# Mutating a nanobody against a DUF1697 protein

The target was a DUF1697 domain-containing protein from Hyphomicrobiales: MATKPSTYVILLRAIGPVTHRLMSMAAWREASAVAGFEAPETLVNTGNMIAGFDGSAIRASLVMADLLQGFGLGENVVPIVRKPSVLQRLIKADPIGEAAINRSNQTGVYFFAASKPDFSWLAAYDGPEAVHVVQDHLVIDFRGDVAQSGRLIRLIDKQCGVNTARNWNSVRRIAERCGMRDNSMRSASRSTGGP

The starting binder was this nanobody: QVQLVESGGGLVQAGGSLRLSCAASGYTFLINDVGWFRQAPGKEREGVAAMDINLGLTLYADSVKGRFTISRDKGKNTVYLQMDSLKPEDTATYYCAATIDLLFGLYFTHWGQGTQVTVSS

Folding the sequences together gives this model.
Amino acid sequence: MATKPSTYVILLRAIGPVTHRLMSMAAWREASAVAGFEAPETLVNTGNMIAGFDGSAIRASLVMADLLQGFGLGENVVPIVRKPSVLQRLIKADPIGEAAINRSNQTGVYFFAASKPDFSWLAAYDGPEAVHVVQDHLVIDFRGDVAQSGRLIRLIDKQCGVNTARNWNSVRRIAERCGMRDNSMRSASRSTGGP
Amino acid sequence: QVQLVESGGGLVQAGGSLRLSCAASGYTFLINDVGWFRQAPGKEREGVAAMDINLGLTLYADSVKGRFTISRDKGKNTVYLQMDSLKPEDTATYYCAATIDLLFGLYFTHWGQGTQVTVSS
């Protein structure tokens, strides 16, 4: 029985100007298609992809990590893979309301390589940021320039391990695009296809 | 806060060498990329060299490849630009700049004040 490919969101850690020159988004899409990712689509220039993959999230992550080696990006560029429903639930939860609307550049949604990050340290955190736990992710209103939140960010790195973050608008755009791809499939499925 | 301070500029004869330093202070672990830029009078600012701090990957403008080397001090928050075989056209104000995690666009958002490099013929 053939399994239907699952749709995944792939978030790359540590993409910036240097890595963008070594691996353009077009080159990343092309290499991903060659590696077996279906209909790869990149969004925003921070290393975000939506693609189909016939296999588990873990296997998708391993295949992606291997193909990234071909660009010379090193082992620290770690793909973090999620199902679209994870991003959609984060957006629906929307714990940061006003910041999401008016100050998205002062927000962060943290995705972790660990399946069960340890957030117990938050009970003792007394900084100015508003930190929310949503389904093994952090959603943060930094309440200011992210560069001023070094103490919080250092704690996240130390306590929760390998991670990548996006501002709220980036997560919302990715989640909306995932919904559009899903709606196209549902619309095609509802048409009975008969003459 | 993240702050950057350049040093090491000066006057040098063509063919000579200089080493520029960029000392970072504050929450330096937030820095993702460091770049060296330069601007000569009447010209647009241009990228010279860049380093992804976490990955150690480097890029150079074609005009400086083989002559300039970007490097870092592991135990200190300092990035260097070693400039060898200097030419009069390398005369410019040199700036150190950084990208910060989560402050995306492809833009360097934090800048030093600049250091003057003058290469005499």
């Amino acid at each position: 029985m053939a399994t239907k490919p699952s749709t995944y969101v792939i978030l790359l850690r540590a993409i910036g100007p240097v890595t963008h020159r070594l691996m353009s988004m077009a080159a990343w899409r092309e290499a991903s298609a060659v590696a077996g990712f279906e209909a790869p689509e990149t969004l925003v220039n921070t290393g975000n992809m939506i693609a189909g993959f016939d296999g588990s999230a873990i296997r998708a992550s391993l295949v992606m990590a291997d193909l990234l080696q071909g660009f010379g990006l090193g082992e620290n560029v770690v793909p973090i893979v999620r199902k679209p429903s994870v991003l959609q639930r984060l957006i629906k939860a929307d714990p940061i309301g006003e910041a999401a609307i008016n100050r998205s550049n002062q927000t962060g949604v943290y995705f972790f390589a660990a399946s069960k990050p340890d957030f117990s340290w938050l009970a003792a955190y007394d900084g100015p940021e508003a930190v929310h736990v949503v389904q093994d992710h952090l959603v943060i209103d930094f309440r200011g320039d992210v560069a001023q939140s070094g103490r919080l960010i250092r704690l996240i790195d130390k306590q929760c391990g390998v991670n990548t973050a996006r501002n709220w608008n980036s997560v919302r755009r990715i989640a909306e695009r995932c919904g559009m791809r899903d709606n196209s499939m549902r619309s095609a499925s509802r048409s009975t296809g008969g003459p | 806060q993240v702050q950057l301070v350049e040093s090491g500029g000066g006057l040098v004869q063509a063919g000579g060498s200089l080493r520029l330093s960029c000392a970072a202070s504050g929450y330096t672990f937030l820095i993702n990329d460091v770049g060296w830029f330069r601007q000569a009078p009447g010209k647009e600012r241009e990228g010279v060299a860049a380093m992804d701090i976490n990955l150690g990957l480097t890029l150079y403008a074609d005009s400086v490849k083989g002559r300039f080397t970007i490097s870092r001090d592991k135990g200190k928050n300092t990035v260097y630009l070693q400039m060898d075989s200097l030419k009069p056209e390398d005369t410019a104000t040199y700036y150190c700049a950084a990208t910060i995690d989560l402050l995306f666009g492809l833009y360097f958002t934090h800048w030093g004040q600049g250091t003057q490099v003058t290469v005499s013929s």

All structures and binding outcomes here were computed, not measured. Residues are numbered sequentially along each chain, without an antibody numbering scheme.

All three of the nanobody's binding loops met the target. In CDR1, Y27, F29 and L30 lay along the target's helical A147–R154 stretch, and D33 hydrogen-bonded to the backbone of target V18. CDR2 covered target V18, R21, L22 and N76, while CDR3 spread greasy side chains over target P17, T46, Y110 and V146. The binder's framework residue Q1 added a backbone hydrogen bond to target A147.

## Y27A+L59E

In our computational screen, Y27A+L59E was predicted to weaken binding relative to the start. Binder Y27 had rested on target Q148 and G150, and binder L59 on target V18 and R21. Alanine removed a ring, and glutamate put a charge beside the valine, so either could have hurt. The design could not be placed reliably and was dropped.

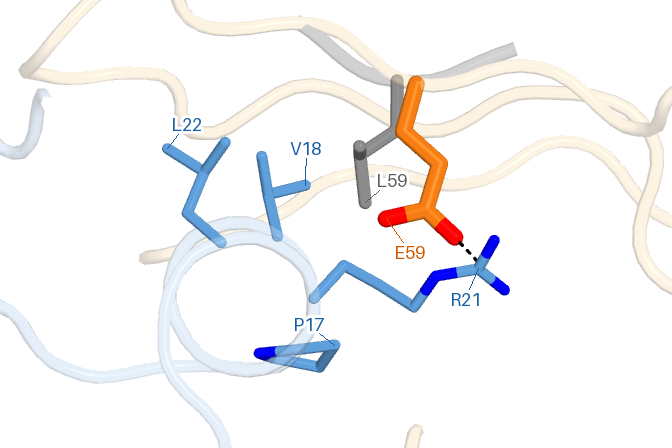
L59E, with the old side chain gray, the new one orange, and target P17, V18, R21 and L22 blue. Throughout, dashed lines are the polar contacts of just the one model drawn; a bond that most other predictions lack is treated as absent in the text.

## D52Y+L55F

The predicted effect of D52Y+L55F was strongly unfavorable. In CDR2, D52 had sat against target V18 and L55 against target N76. Two aromatic rings may have been too bulky there, though the modelled complex was too uncertain to show it.

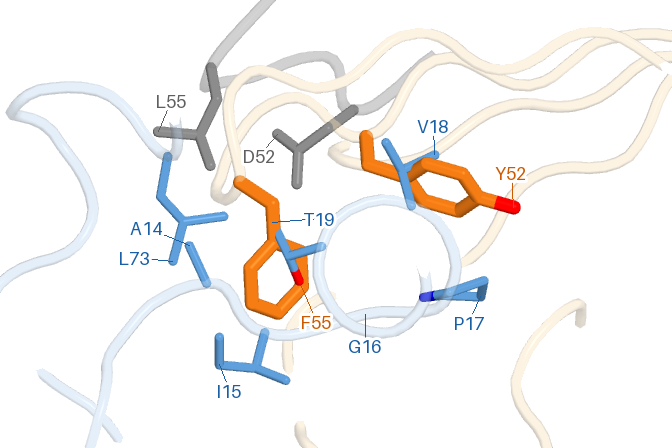
D52Y+L55F laid onto the earlier pose, near target V18, T19 and L73.

## D33Y+M51S

D33Y+M51S probably left the binder holding on far less tightly, according to the prediction. Binder D33 had touched target P17 and bonded to the V18 backbone, while binder M51 only grazed V18. Tyrosine is unlikely to reproduce a short aspartate's hydrogen bond, but no dependable pose emerged to check this.

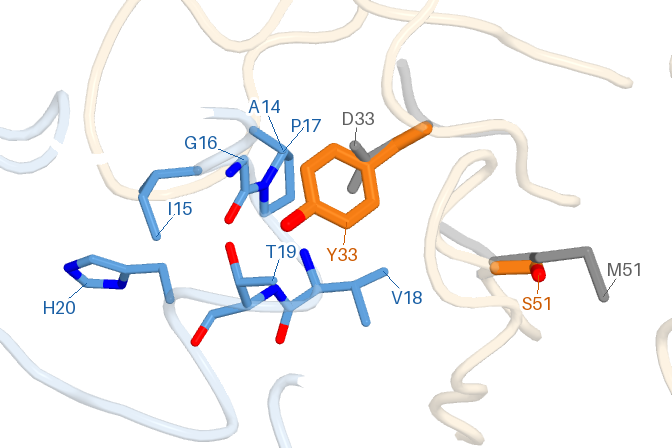
D33Y+M51S overlaid on the earlier pose, beside target P17, V18 and T19.

## F29L+N32P

Our screen predicted much weaker binding for F29L+N32P. In CDR1, F29 had covered target G150, I153 and R154, and N32 had skimmed target A14–G16. The new arrangement was unresolved. Leucine offers less flat surface than phenylalanine, and proline may have distorted the loop.

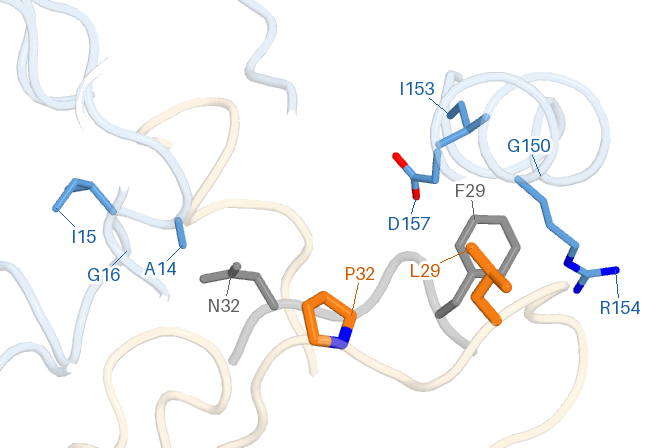
F29L+N32P laid onto the earlier pose, with target A14–G16, G150, I153 and R154.

## L102G+F108T

L102G+F108T was computed to be highly unfavorable for binding. In CDR3, L102 had nestled among target Y110, V146 and A165, and F108 had leaned on target P17. Shrinking both presumably gave up buried hydrophobic surface, although the new contacts were uncertain. The start remained the best design so far.

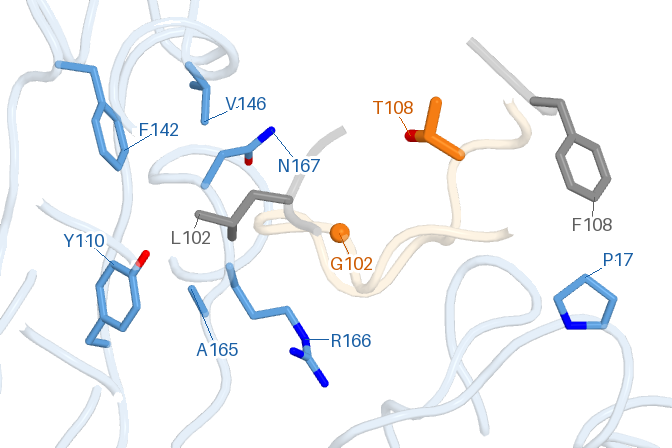
L102G+F108T with target P17, Y110, V146 and A165.

## L57I+T99M

With L57I+T99M, the modelled binder probably gripped more tightly. In CDR2, I57 kept leucine's contact with target L22 and added V18. In CDR3, M99 reached target G16 as well as the P17 that threonine had touched. Elsewhere, binder L106 gained target I15, and binder L102 lost target V146.

Both mutations plausibly improved coverage of the largely nonpolar patch around target P17 and V18. They were carried forward together as the best design so far.

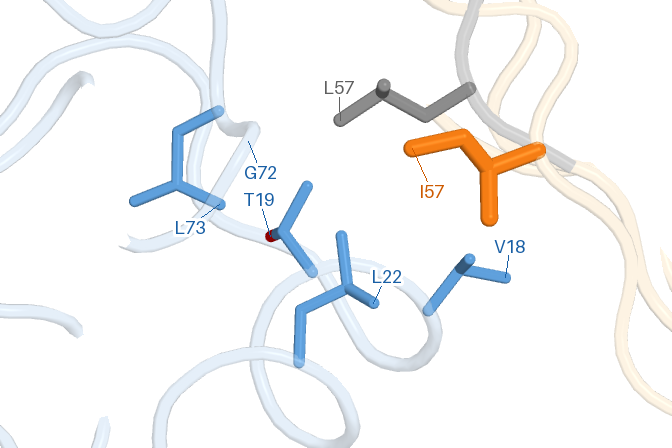
L57I beside target V18, T19 and L22.

## L59F+F104Q

In the screen, L59F+F104Q was predicted to weaken binding sharply. Binder F59 met target V18 and R21, as leucine had. Binder F104, by now against target N105 and V146, became a glutamine that touched target T46 and R166 instead. Binder L102 regained target V146, but binder F29 lost target I153. Trading a ring for a polar amide may have shifted the fit, and neither mutation was kept.

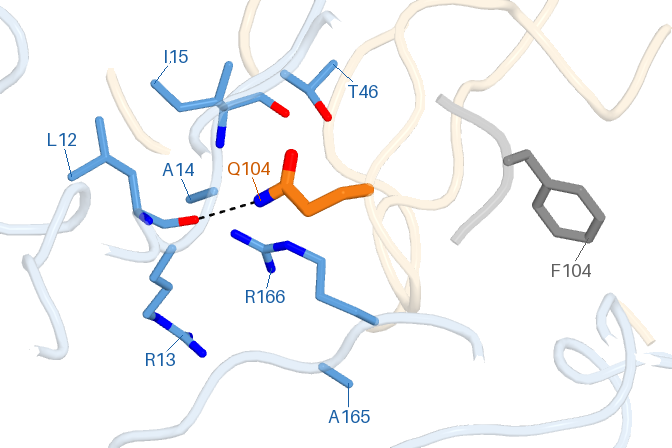
F104Q near target T46 and R166, with the old binder laid onto the new pose.

## L55H+H110L

The expected effect of L55H+H110L on binding was very unfavorable. In the best design so far, binder L55 lay against target L73, and binder H110 brushed target D145 and A147. Histidine may have spoiled a leucine pairing, and leucine may suit an acidic neighbor poorly. The design found no convincing placement to settle the question.

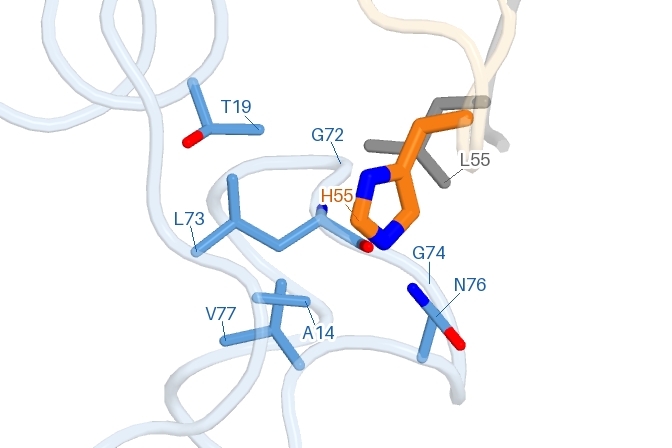
L55H overlaid on the earlier pose, near target L73 and N76.

## Y27F+F29Y

By prediction, Y27F+F29Y likely loosened binding a great deal. Binder F27 retained target Q148 and G150. Binder Y29 kept target I153 and R154, lost G150 and formed a hydrogen bond to D157. Meanwhile, the backbone bond from binder Q1 to target A147 disappeared. These modest changes hardly explain so large a drop, but they show that a new hydrogen bond need not mean a better design.

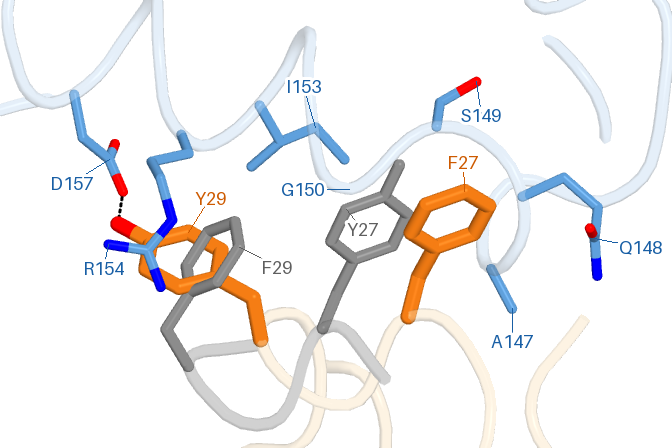
Y27F+F29Y along target Q148, G150, I153, R154 and D157.

## Y27P+L106Y

Our calculations predicted far weaker binding for Y27P+L106Y, with no trustworthy pose. Binder Y27 had covered target Q148 and G150, while L106 in CDR3 was tucked among target I15–P17, H20, N45 and T46. Tyrosine may have overfilled that niche, and proline may have bent CDR1 as well as removing its aromatic contact.

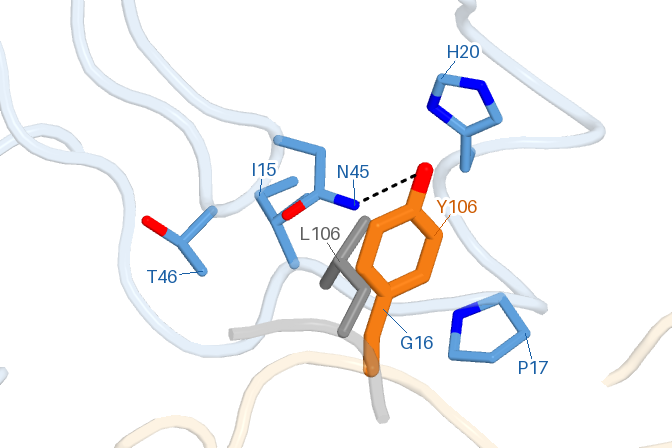
L106Y among target I15–P17, H20, N45 and T46.

## L30M+M51L

L30M+M51L came out unfavorable for predicted binding. Binder L30 had pressed against target A147 and I153, whereas methionine only skimmed that surface. Binder position 51 stayed at the fringe of target V18. The looser contact at position 30 is a plausible cause, though it was not tested alone.

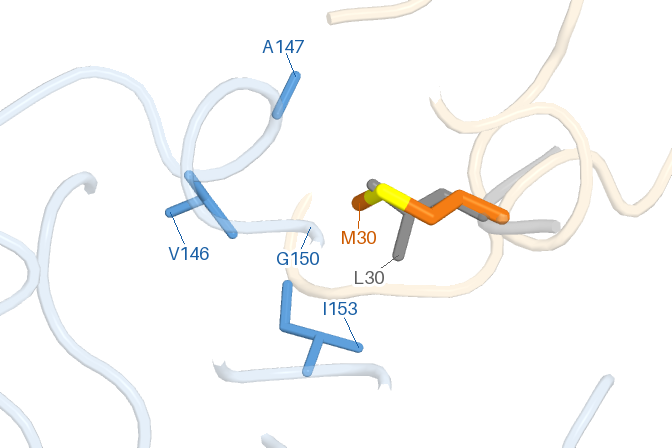
L30M facing target V146, A147, G150 and I153.

## L59F+F108Y

L59F+F108Y probably tightened binding, going by the prediction. Binder F59 held target V18 and R21 and extended to L22. Binder Y108 stayed on target P17, and binder D33 settled against target V18. The larger ring at 59 seemed to cover more of the hydrophobic patch.

L59F had fared badly alongside F104Q, so this result pointed suspicion at the glutamine or that particular pairing. L59F+F108Y joined L57I+T99M in the best design so far.

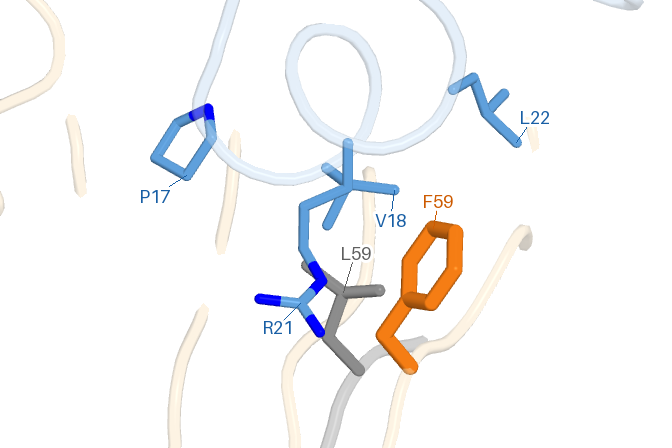
L59F beside target V18, R21 and L22.

## D101G+G105N

The screen predicted that D101G+G105N would greatly weaken binding. Before and after, binder position 101 had no lasting target contact and position 105 only brushed target T46, so contacts do not explain the result. Adding one glycine and removing another may have changed the shapes CDR3 preferred.

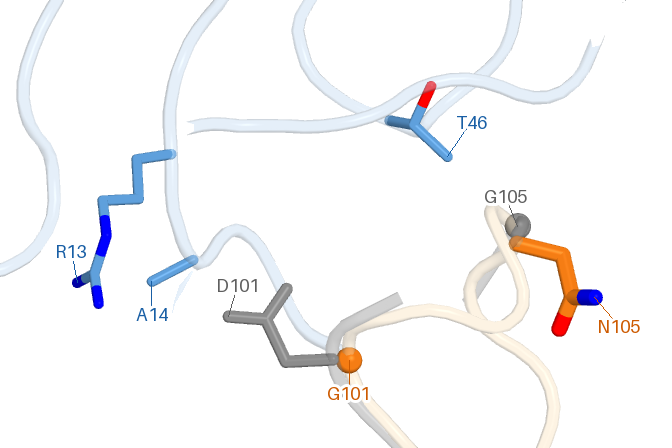
D101G+G105N with target R13, A14 and T46.

## L106P+Y108R

For L106P+Y108R, the computed effect was heavily unfavorable, and the binder's position became uncertain. Binder L106 had fitted against target I15, G16, H20 and N45, and binder Y108 against target P17. Proline may have emptied the niche and constrained CDR3, while arginine replaced a ring suited to lying against the target's proline.

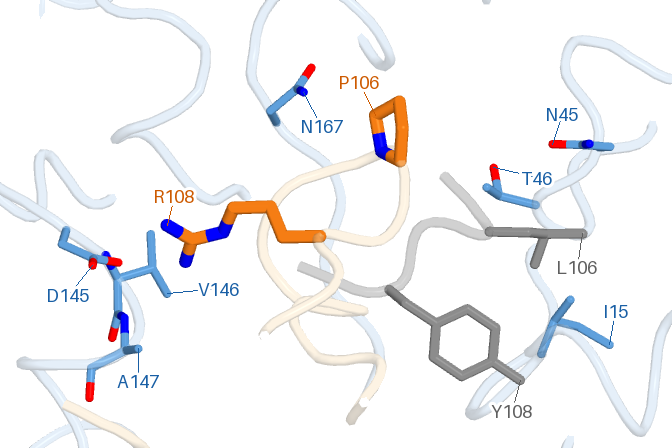
L106P+Y108R laid onto the earlier pose, with target I15, N45, T46 and D145.

## L103M+F104Y

L103M+F104Y likely left the modelled binder attached more tightly. Binder L103 had touched target F142, V146 and A165–N167. Methionine gave up V146, added target G108 and Y110, and made a backbone hydrogen bond to N167. Binder F104 no longer had a stable partner, but Y104 met target N105. Binder L102 gained target A147, while binder Q1 lost its bond to that residue.

Flexible methionine may fit this recess better, and tyrosine may suit the polar asparagine. Both mutations were kept.

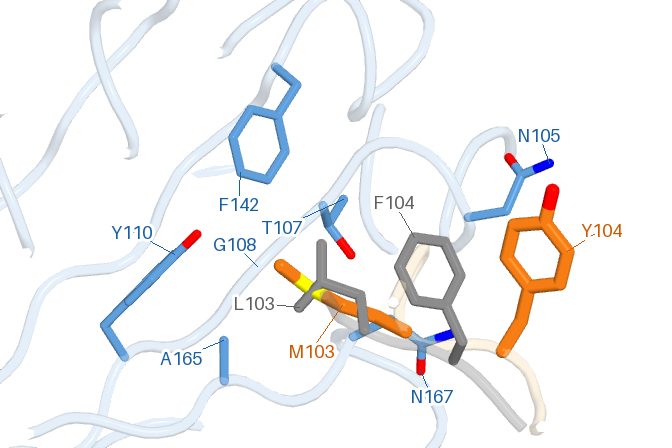
L103M+F104Y with target N105, G108, Y110, F142 and N167.

## What this target wants

The best design overall combined L57I+L59F+T99M+L103M+F104Y+F108Y and was predicted to bind far better than the start, with a confidently modelled interface.

Its sequence was: QVQLVESGGGLVQAGGSLRLSCAASGYTFLINDVGWFRQAPGKEREGVAAMDINLGITFYADSVKGRFTISRDKGKNTVYLQMDSLKPEDTATYYCAAMIDLMYGLYYTHWGQGTQVTVSS

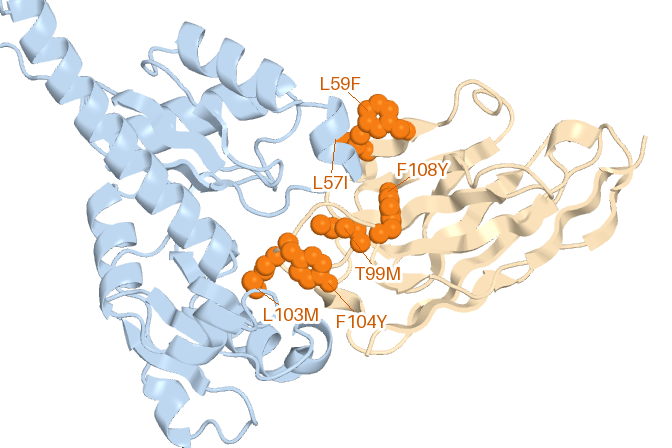
The final complex, with the target pale blue, the binder pale orange and the mutated side chains as orange spheres.

Mutations came in pairs, so preferences at single positions are inferences. Around target G16–L22, the predictions favor broad hydrophobic coverage: binder I57 and M99, aromatic rings at 59 and 108, and leucine at 106, with D33 supplying a hydrogen bond to the target backbone. Along target A147–R154, they favor the binder's original Y27, F29 and L30. Toward target N105, Y110, V146 and N167, they favor binder L102, a flexible M103 and an aromatic Y104.

Changes to avoid in the binder, by the same predictions, include shrinking hydrophobic contacts or swapping them for charged or strongly polar residues, putting rings at 33, 52, 55 or 106, and adding prolines to the loops. They also favor leaving binder D101 and G105 alone, however little those residues touch the target.